Biochemist: The target is an RNA polymerase sigma factor, with this sequence: MGASTNKPDQHLRYEAQYKLDGPDGVKALLADYTTLRQRRFLGDMAACDILIDLERAIELAALTGKQYKALRLVYFDDLSQTQAGASLGVRQDVVAQHIAVAVNKIADIYYYWASHGEGYGYTKGAI

The starting antibody Fv, numbered sequentially along each chain, is: VH: EVQLVESGGGLVKPGGSLRLSCAASGFTLSSYYMHWVRQTPEKRLEWVATIIPSTGSTYFPDSVKGRFTISRDNAKNSLYLQMNSLRAEDTAVYYCARTTERISGYTYIYMAVWGQGTTVTVSS VL: DIVMTQTPLSLSVTPGQPASISCKSSQRLTTFFGRNILNWYLQKPGQSPQLLIYYASNRASGVPDRFSGSGSGTDFTLKISRVEAEDVGVYYCMQTLVQPLTFGGGTKVEIK

Co-folded model of the target and the binder:
Amino acid sequence: MGASTNKPDQHLRYEAQYKLDGPDGVKALLADYTTLRQRRFLGDMAACDILIDLERAIELAALTGKQYKALRLVYFDDLSQTQAGASLGVRQDVVAQHIAVAVNKIADIYYYWASHGEGYGYTKGAI
Amino acid sequence: EVQLVESGGGLVKPGGSLRLSCAASGFTLSSYYMHWVRQTPEKRLEWVATIIPSTGSTYFPDSVKGRFTISRDNAKNSLYLQMNSLRAEDTAVYYCARTTERISGYTYIYMAVWGQGTTVTVSS
Amino acid sequence: DIVMTQTPLSLSVTPGQPASISCKSSQRLTTFFGRNILNWYLQKPGQSPQLLIYYASNRASGVPDRFSGSGSGTDFTLKISRVEAEDVGVYYCMQTLVQPLTFGGGTKVEIK
Repeated sequence: MGASTNKPDQHLRYEAQYKLDGPDGVKALLADYTTLRQRRFLGDMAACDILIDLERAIELAALTGKQYKALRLVYFDDLSQTQAGASLGVRQDVVAQHIAVAVNKIADIYYYWASHGEGYGYTKGAI
Repeated sequence: EVQLVESGGGLVKPGGSLRLSCAASGFTLSSYYMHWVRQTPEKRLEWVATIIPSTGSTYFPDSVKGRFTISRDNAKNSLYLQMNSLRAEDTAVYYCARTTERISGYTYIYMAVWGQGTTVTVSS
Repeated sequence: DIVMTQTPLSLSVTPGQPASISCKSSQRLTTFFGRNILNWYLQKPGQSPQLLIYYASNRASGVPDRFSGSGSGTDFTLKISRVEAEDVGVYYCMQTLVQPLTFGGGTKVEIK
């Protein structure tokens, strides 16, 4: 069964805004996490959808412990890369390297979804 | 019915090689995260390999990286584990495992369907 | 690597009595989205592992409601409200948050 679904235009609003099949778009989405979380709390359905996708993409990316922790410290705990490096016992450039790899892995998940019509809002239990 | 059947286990000397097979039925193997997990004689469960449906990328713990390869043959709907440079600590029952069904268009990582296992013994 | 520590290592339970198994991880398994990336498996004697609980608290299909999971952060618990003979086996927790994917050492549940 094809994995395409109809959804309201507001569900797609943020997906068009972010070019998530590449690392720059994923970084932009991660940087906007706090704003999107606030909008979700206020009932923005498009923010709900893109955050569900982001959670799933991070899980599916199969990050290593260091990649995941670097991503979490910088984008979710709001540490600078230098502060994240102190927490991880490494230099800032090592943190940047972990984040770059993590972001590329996440972008690969979004690229796969776009190519196959998968992800939240592309497939509902249509069988 | 969804089924996974492993084969190819046996006795092998240290330094040897074995290829394990996992025949899948009732689902399309390439649409799911597929794993190999082994259970040591001490009953510890250890993750051994993953192949993901998106890019076909493969992942391994350090203990087997460089020695083990995971692959799939979509035409035969089969998963393989090539094990080289085997060591005594590789002795285990090897399971292949599939993730849960897709929910709302997403695949998942956690193992939900397991085969019955095939035994690998590495001994002089 | 995230180390998963289960306690106790074994339980001997009178039929009909409750059982509780602890799983502690060396790092947080709760994502910033609030999801707990922790699963529970039962391996009955002579069988392969079977999924009981996914994401800390969700029962897999066909799992009786006497099984429940709870916890967040680094501390997770599996409870069996009334142990039955068919519940005998080894219980494992597992995290899929990061590679390497890791299991707890197991908790053997027996009927006394």

Structural biologist: All the structures and binding effects discussed here are computed predictions, not measurements.

Biochemist: Gain, loss or no change from S to Y at heavy position 104?

Structural biologist: No predicted change. Neither serine nor tyrosine keeps a steady contact with the target from this CDR-H3 position, so the added ring seems to have nothing to engage. The starting design remains the incumbent.

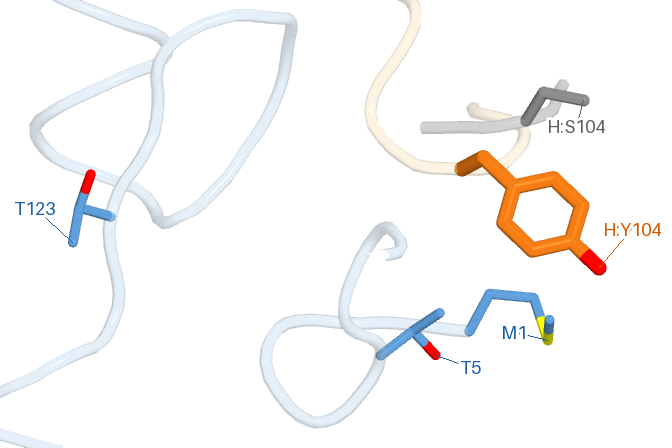
S to Y at heavy position 104, with the old side chain gray, the new one orange, and target M1, T5 and T123 blue. The close-ups each come from a single predicted structure, whose polar contacts are dashed; the text follows the consensus of the predictions, so the two can differ.

Biochemist: What is the net effect on binding of Q to V at light position 99?

Structural biologist: A predicted net gain, and this mutant becomes the incumbent. The glutamine, in CDR-L3, hydrogen-bonds to the backbone of target A62 and rests against T64, while its main chain bonds with those of target L63 and G65. Valine keeps the L63 bond and the T64 contact, gives up the other bonds, and packs against A62. A compact nonpolar side chain may fit this target loop better. Elsewhere, the backbone of heavy S104 gains a hydrogen bond to target R56.

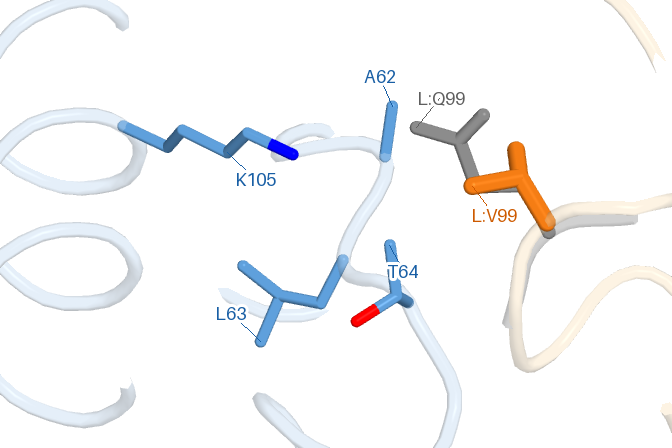
Q to V at light position 99, with target A62, L63, T64 and K105.

Biochemist: Summarise the binding consequence of Y to R at heavy position 108.

Structural biologist: Reduced binding is predicted, so the edit is dropped. This CDR-H3 tyrosine lies against target R56 and E59. Arginine loses that packing and brings a positive charge close to R56, so repulsion is a plausible cause. The backbones of heavy S104 and G105 also lose their hydrogen bonds to target R56, and light R35 stops packing against target E55.

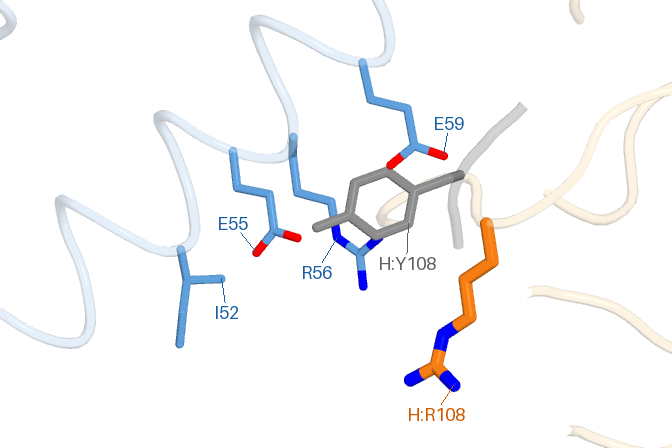
Y to R at heavy position 108, with target I52, E55, R56 and E59.

Biochemist: Could V to I at light position 99 boost affinity for the target?

Structural biologist: No, binding is expected to stay level. Isoleucine touches target A62 and T64 as valine does, and keeps the main-chain bond to target L63. Both are nonpolar and beta-branched, and the extra carbon finds no new partner. Valine stays.

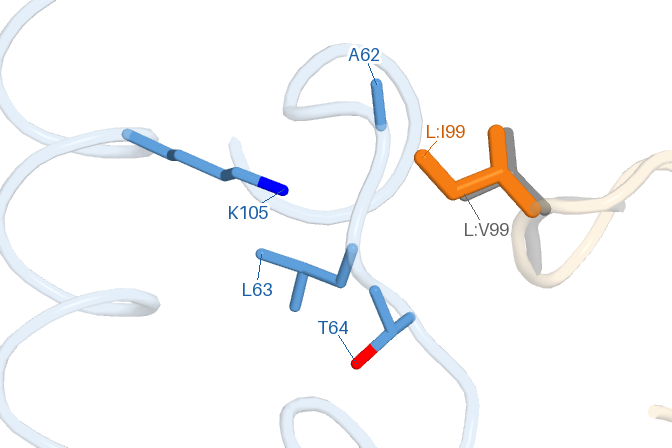
V to I at light position 99, with target A62, L63, T64 and K105.

Biochemist: Gain, loss or no change from Y to Q at heavy position 59?

Structural biologist: A predicted loss, so the incumbent keeps its tyrosine. The ring, in CDR-H2, sits against target A62 and K105, which glutamine only grazes. A broad aromatic face probably covers an alanine and a lysine's hydrocarbon stem better than a slender polar chain can. The mutant also loses the heavy S104 backbone bond to target R56 and the packing of light R35 against target E55.

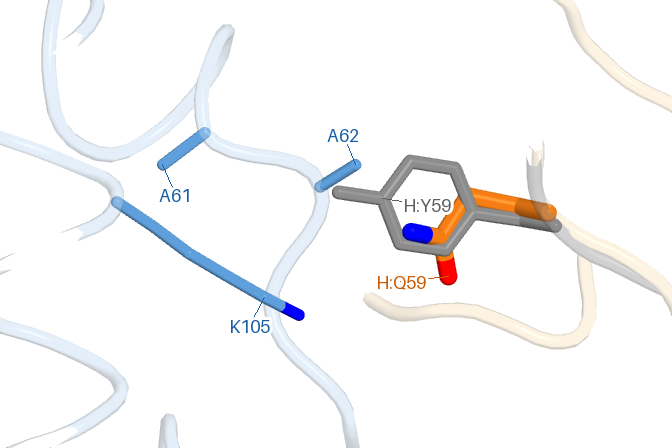
Y to Q at heavy position 59, with target A61, A62 and K105.

Biochemist: What is the net effect when the incumbent takes I to N at heavy position 109?

Structural biologist: No net effect on computed binding, and isoleucine stays. It contacts target L60 from CDR-H3, whereas asparagine scarcely reaches E59 or L60. Heavy S104 and G105 lose their backbone bonds to target R56, and light R35 comes near that residue's like charge. The contacts look poorer, so they don't explain the level result, but they suggest those backbone bonds are dispensable.

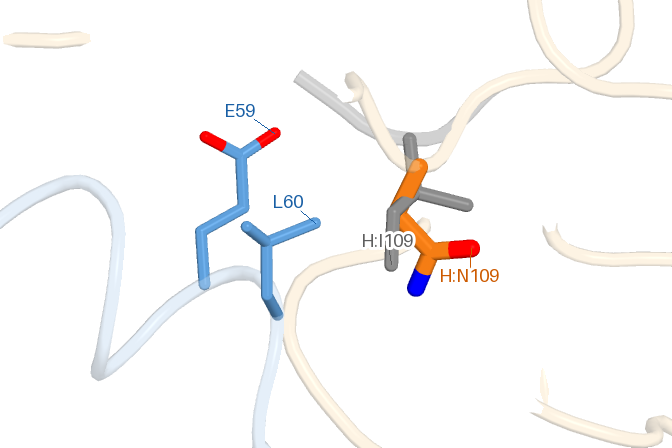
I to N at heavy position 109, with target E59 and L60.

Biochemist: Summarise what R to L at light position 35 does to binding.

Structural biologist: Modelled binding is reduced, and the incumbent stands. This CDR-L1 arginine both packs against target E55 and forms a salt bridge with it. Leucine preserves the packing but cannot pair with the acid, which points to the charge as the useful feature. The pose also shifts, so the cause is less certain: heavy T107 gains contact with target R56, heavy I103 leaves target Y112, and heavy S104 lets go of target R56 and E118.

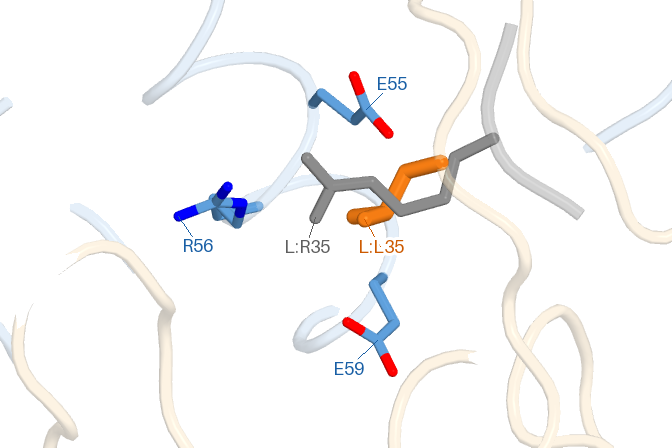
R to L at light position 35, with target E55, R56 and E59.

Biochemist: Could F to P at light position 32 strengthen binding?

Structural biologist: Yes, it is predicted to, and this mutant is the new incumbent, carrying light V99 with it. Phenylalanine and proline both nestle against target R72 and F76, so the contacts alone don't account for the gain. Proline restricts the backbone and might hold CDR-L1 in a suitable shape, but that is an inference.

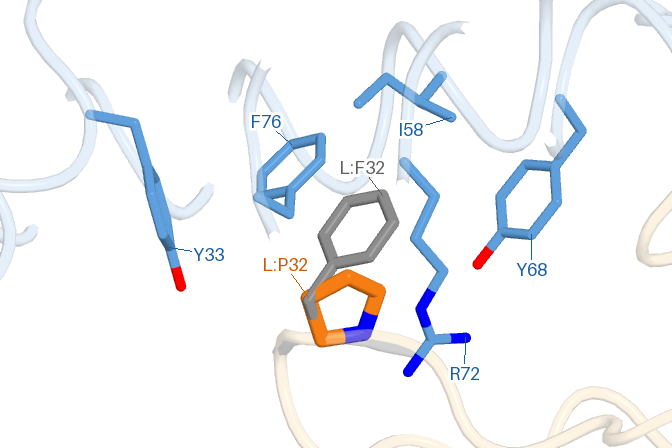
F to P at light position 32, with target Y33, I58, Y68, R72 and F76.

Biochemist: Gain, loss or no change from Y to R at heavy position 106?

Structural biologist: No change in the prediction, so the edit isn't kept. The CDR-H3 tyrosine leans on target I52 and R56, while arginine lies against target Y120 instead. Light T31 also picks up a hydrogen bond to target E55. The new contacts may simply offset the lost ones.

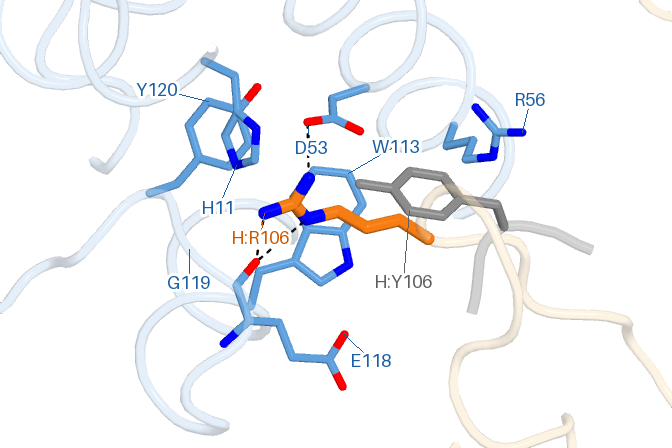
Y to R at heavy position 106, with target residues including D53, R56 and Y120.

Biochemist: What is the net effect of S to Y at heavy position 104, this time on the present incumbent?

Structural biologist: No net effect is predicted, and serine stays. In this background it touches target E118 and hydrogen-bonds to it through both side chain and backbone. Tyrosine gives that up and merely brushes target T123. The pose moves, bringing heavy Y106 against target D53 and G119, while heavy Y59, I103 and Y108 part from target K105, Y112 and L60, respectively. The serine's bonds appear replaceable, perhaps because CDR-H3 can settle in more than one way.

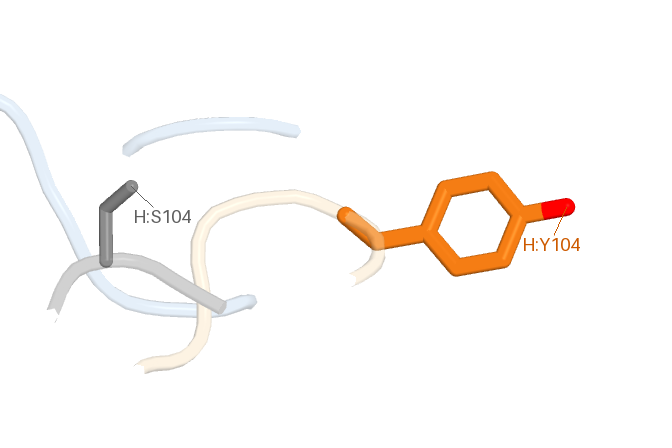
S to Y at heavy position 104, with the old binder laid onto the new pose and no target residue close enough to be drawn.

Biochemist: Summarise the binding consequence of I to L at heavy position 103.

Structural biologist: Predicted binding is unaltered, and so is the incumbent. This CDR-H3 isoleucine sits on a hydrophobic patch of target L60, Y112 and W113, with a backbone hydrogen bond to W113. Leucine holds on to L60 and Y112 but loses W113. As the pose adjusts, heavy I109 gains contact with target L60 and heavy Y108 loses it. The patch seems tolerant of either branching pattern.

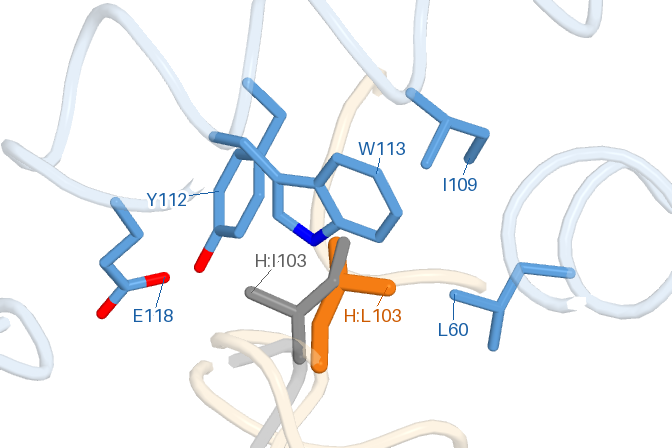
I to L at heavy position 103, with target L60, I109, Y112, W113 and E118.

Biochemist: Could T to W at light position 31 boost affinity?

Structural biologist: No, it is predicted to reduce binding sharply, and threonine stays. From CDR-L1, threonine only skims target E55, Y68 and R72. Tryptophan presses against target E55, I58 and Y68, but the pose shifts and heavy Y108 comes away from target R56 and L60. The bulky ring probably fits only by displacing the binder, so more local contact need not mean a better interface.

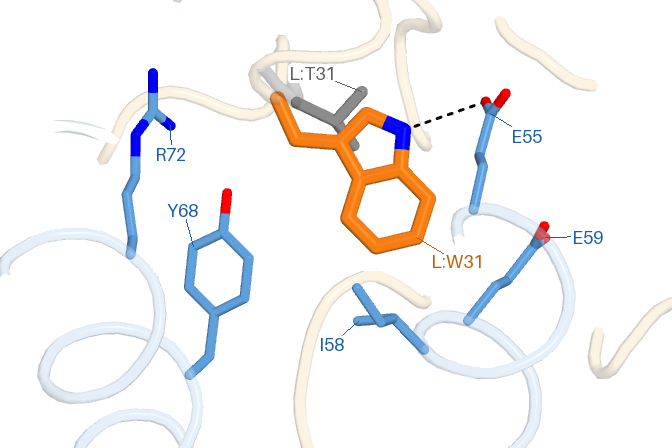
T to W at light position 31, with target E55, I58, E59, Y68 and R72.

Biochemist: Gain, loss or no change from P to E at light position 100?

Structural biologist: A predicted gain, making this mutant the incumbent. The CDR-L3 proline has no lasting contact with the target. Glutamate lies against target T64 and hydrogen-bonds to the backbone of G65, while neighbouring light V99 adds packing against target L63. No salt bridge appears, so the benefit may come from a hydrogen-bond acceptor and a closer fit to this loop. Heavy Y108 loses its contact with target R56, apparently an affordable cost.

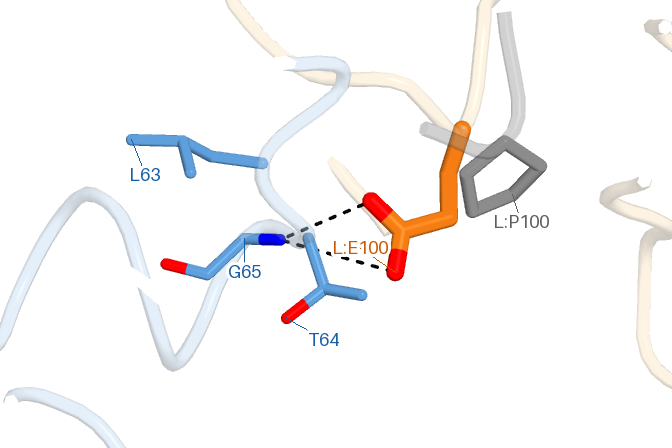
P to E at light position 100, with target L63, T64 and G65.

Biochemist: What is the net effect on binding of Y to Q at heavy position 106?

Structural biologist: None is predicted, and tyrosine is retained. In this incumbent it makes only glancing contact with target R56, and glutamine does the same. Together with the level result for arginine, that suggests this side chain contributes little.

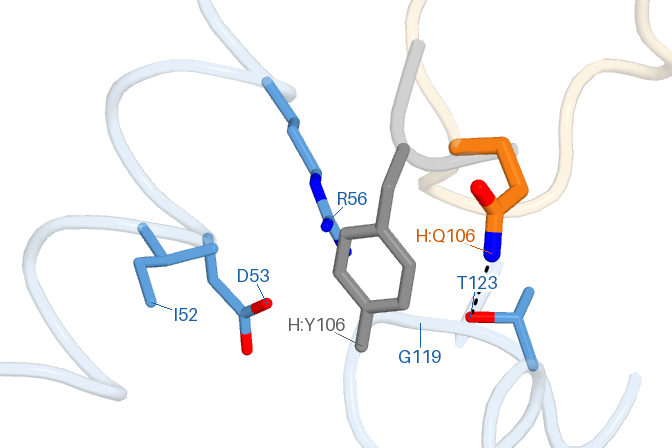
Y to Q at heavy position 106, with target I52, D53, R56, G119 and T123.

Biochemist: Summarise what I to M at heavy position 103 does to binding.

Structural biologist: Computed binding is unaltered, so isoleucine stays. Methionine keeps the contacts with target L60 and Y112 and also reaches target I109, to no evident advantage. As with leucine, a nonpolar chain of similar size seems sufficient.

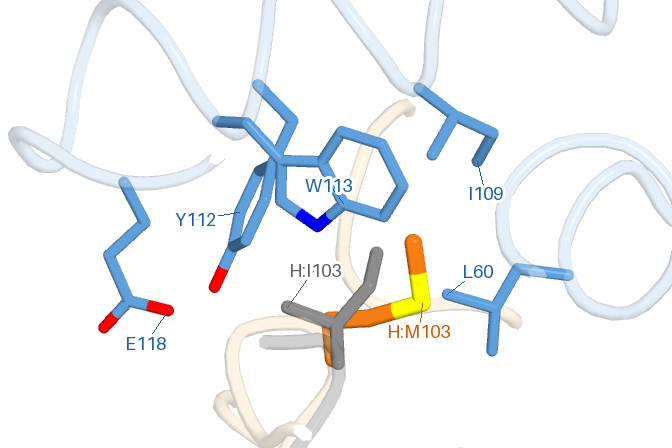
I to M at heavy position 103, with target L60, I109, Y112, W113 and E118.

Biochemist: Which design is best overall?

Structural biologist: The one with three light-chain edits: F to P at position 32, Q to V at position 99 and P to E at position 100. It is predicted to bind far better than the start, and its interface is modelled with confidence. Its sequence is: VH: EVQLVESGGGLVKPGGSLRLSCAASGFTLSSYYMHWVRQTPEKRLEWVATIIPSTGSTYFPDSVKGRFTISRDNAKNSLYLQMNSLRAEDTAVYYCARTTERISGYTYIYMAVWGQGTTVTVSS VL: DIVMTQTPLSLSVTPGQPASISCKSSQRLTTPFGRNILNWYLQKPGQSPQLLIYYASNRASGVPDRFSGSGSGTDFTLKISRVEAEDVGVYYCMQTLVVELTFGGGTKVEIK

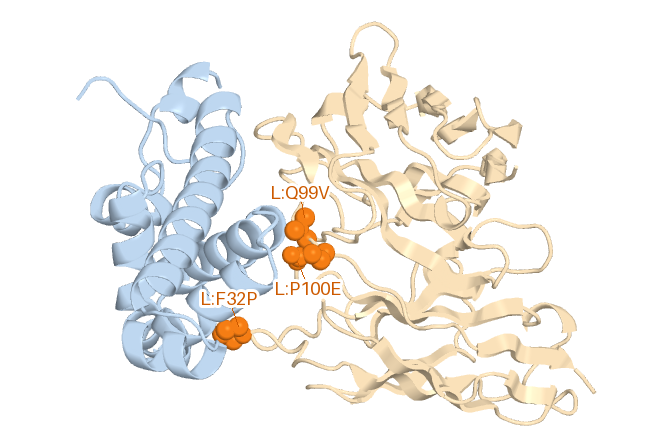
The whole final complex, with the target pale blue, the binder pale orange and the side chains that differ from the start as orange spheres.

Biochemist: So what does this target want from a binder?

Structural biologist: The predictions favor a close fit between CDR-L3 and the target loop from A62 to G65, with valine or isoleucine at light 99 and glutamate at light 100 to meet the target's backbone. Against the target helices, they favor proline at light 32 beside R72 and F76, a positive charge at light 35 to pair with E55 and E59, and an aromatic ring at heavy 59 reaching K105 and the loop's A62. At heavy 103, isoleucine, leucine and methionine all serve to cover target L60 and Y112.

Other modelled contacts go untested by any edit. These include light F33 against target Y33, L54, E55, I58 and F76, light L97 and V98 against target Y68, heavy Y33 against target L60, and the salt bridge from heavy R102 to target E118.

The edits at heavy 104, 106 and 109 make little predicted difference. What the predictions disfavor is tryptophan's bulk at light 31, a positive charge at heavy 108 beside target R56, and giving up either the salt bridge at light 35 or the ring at heavy 59.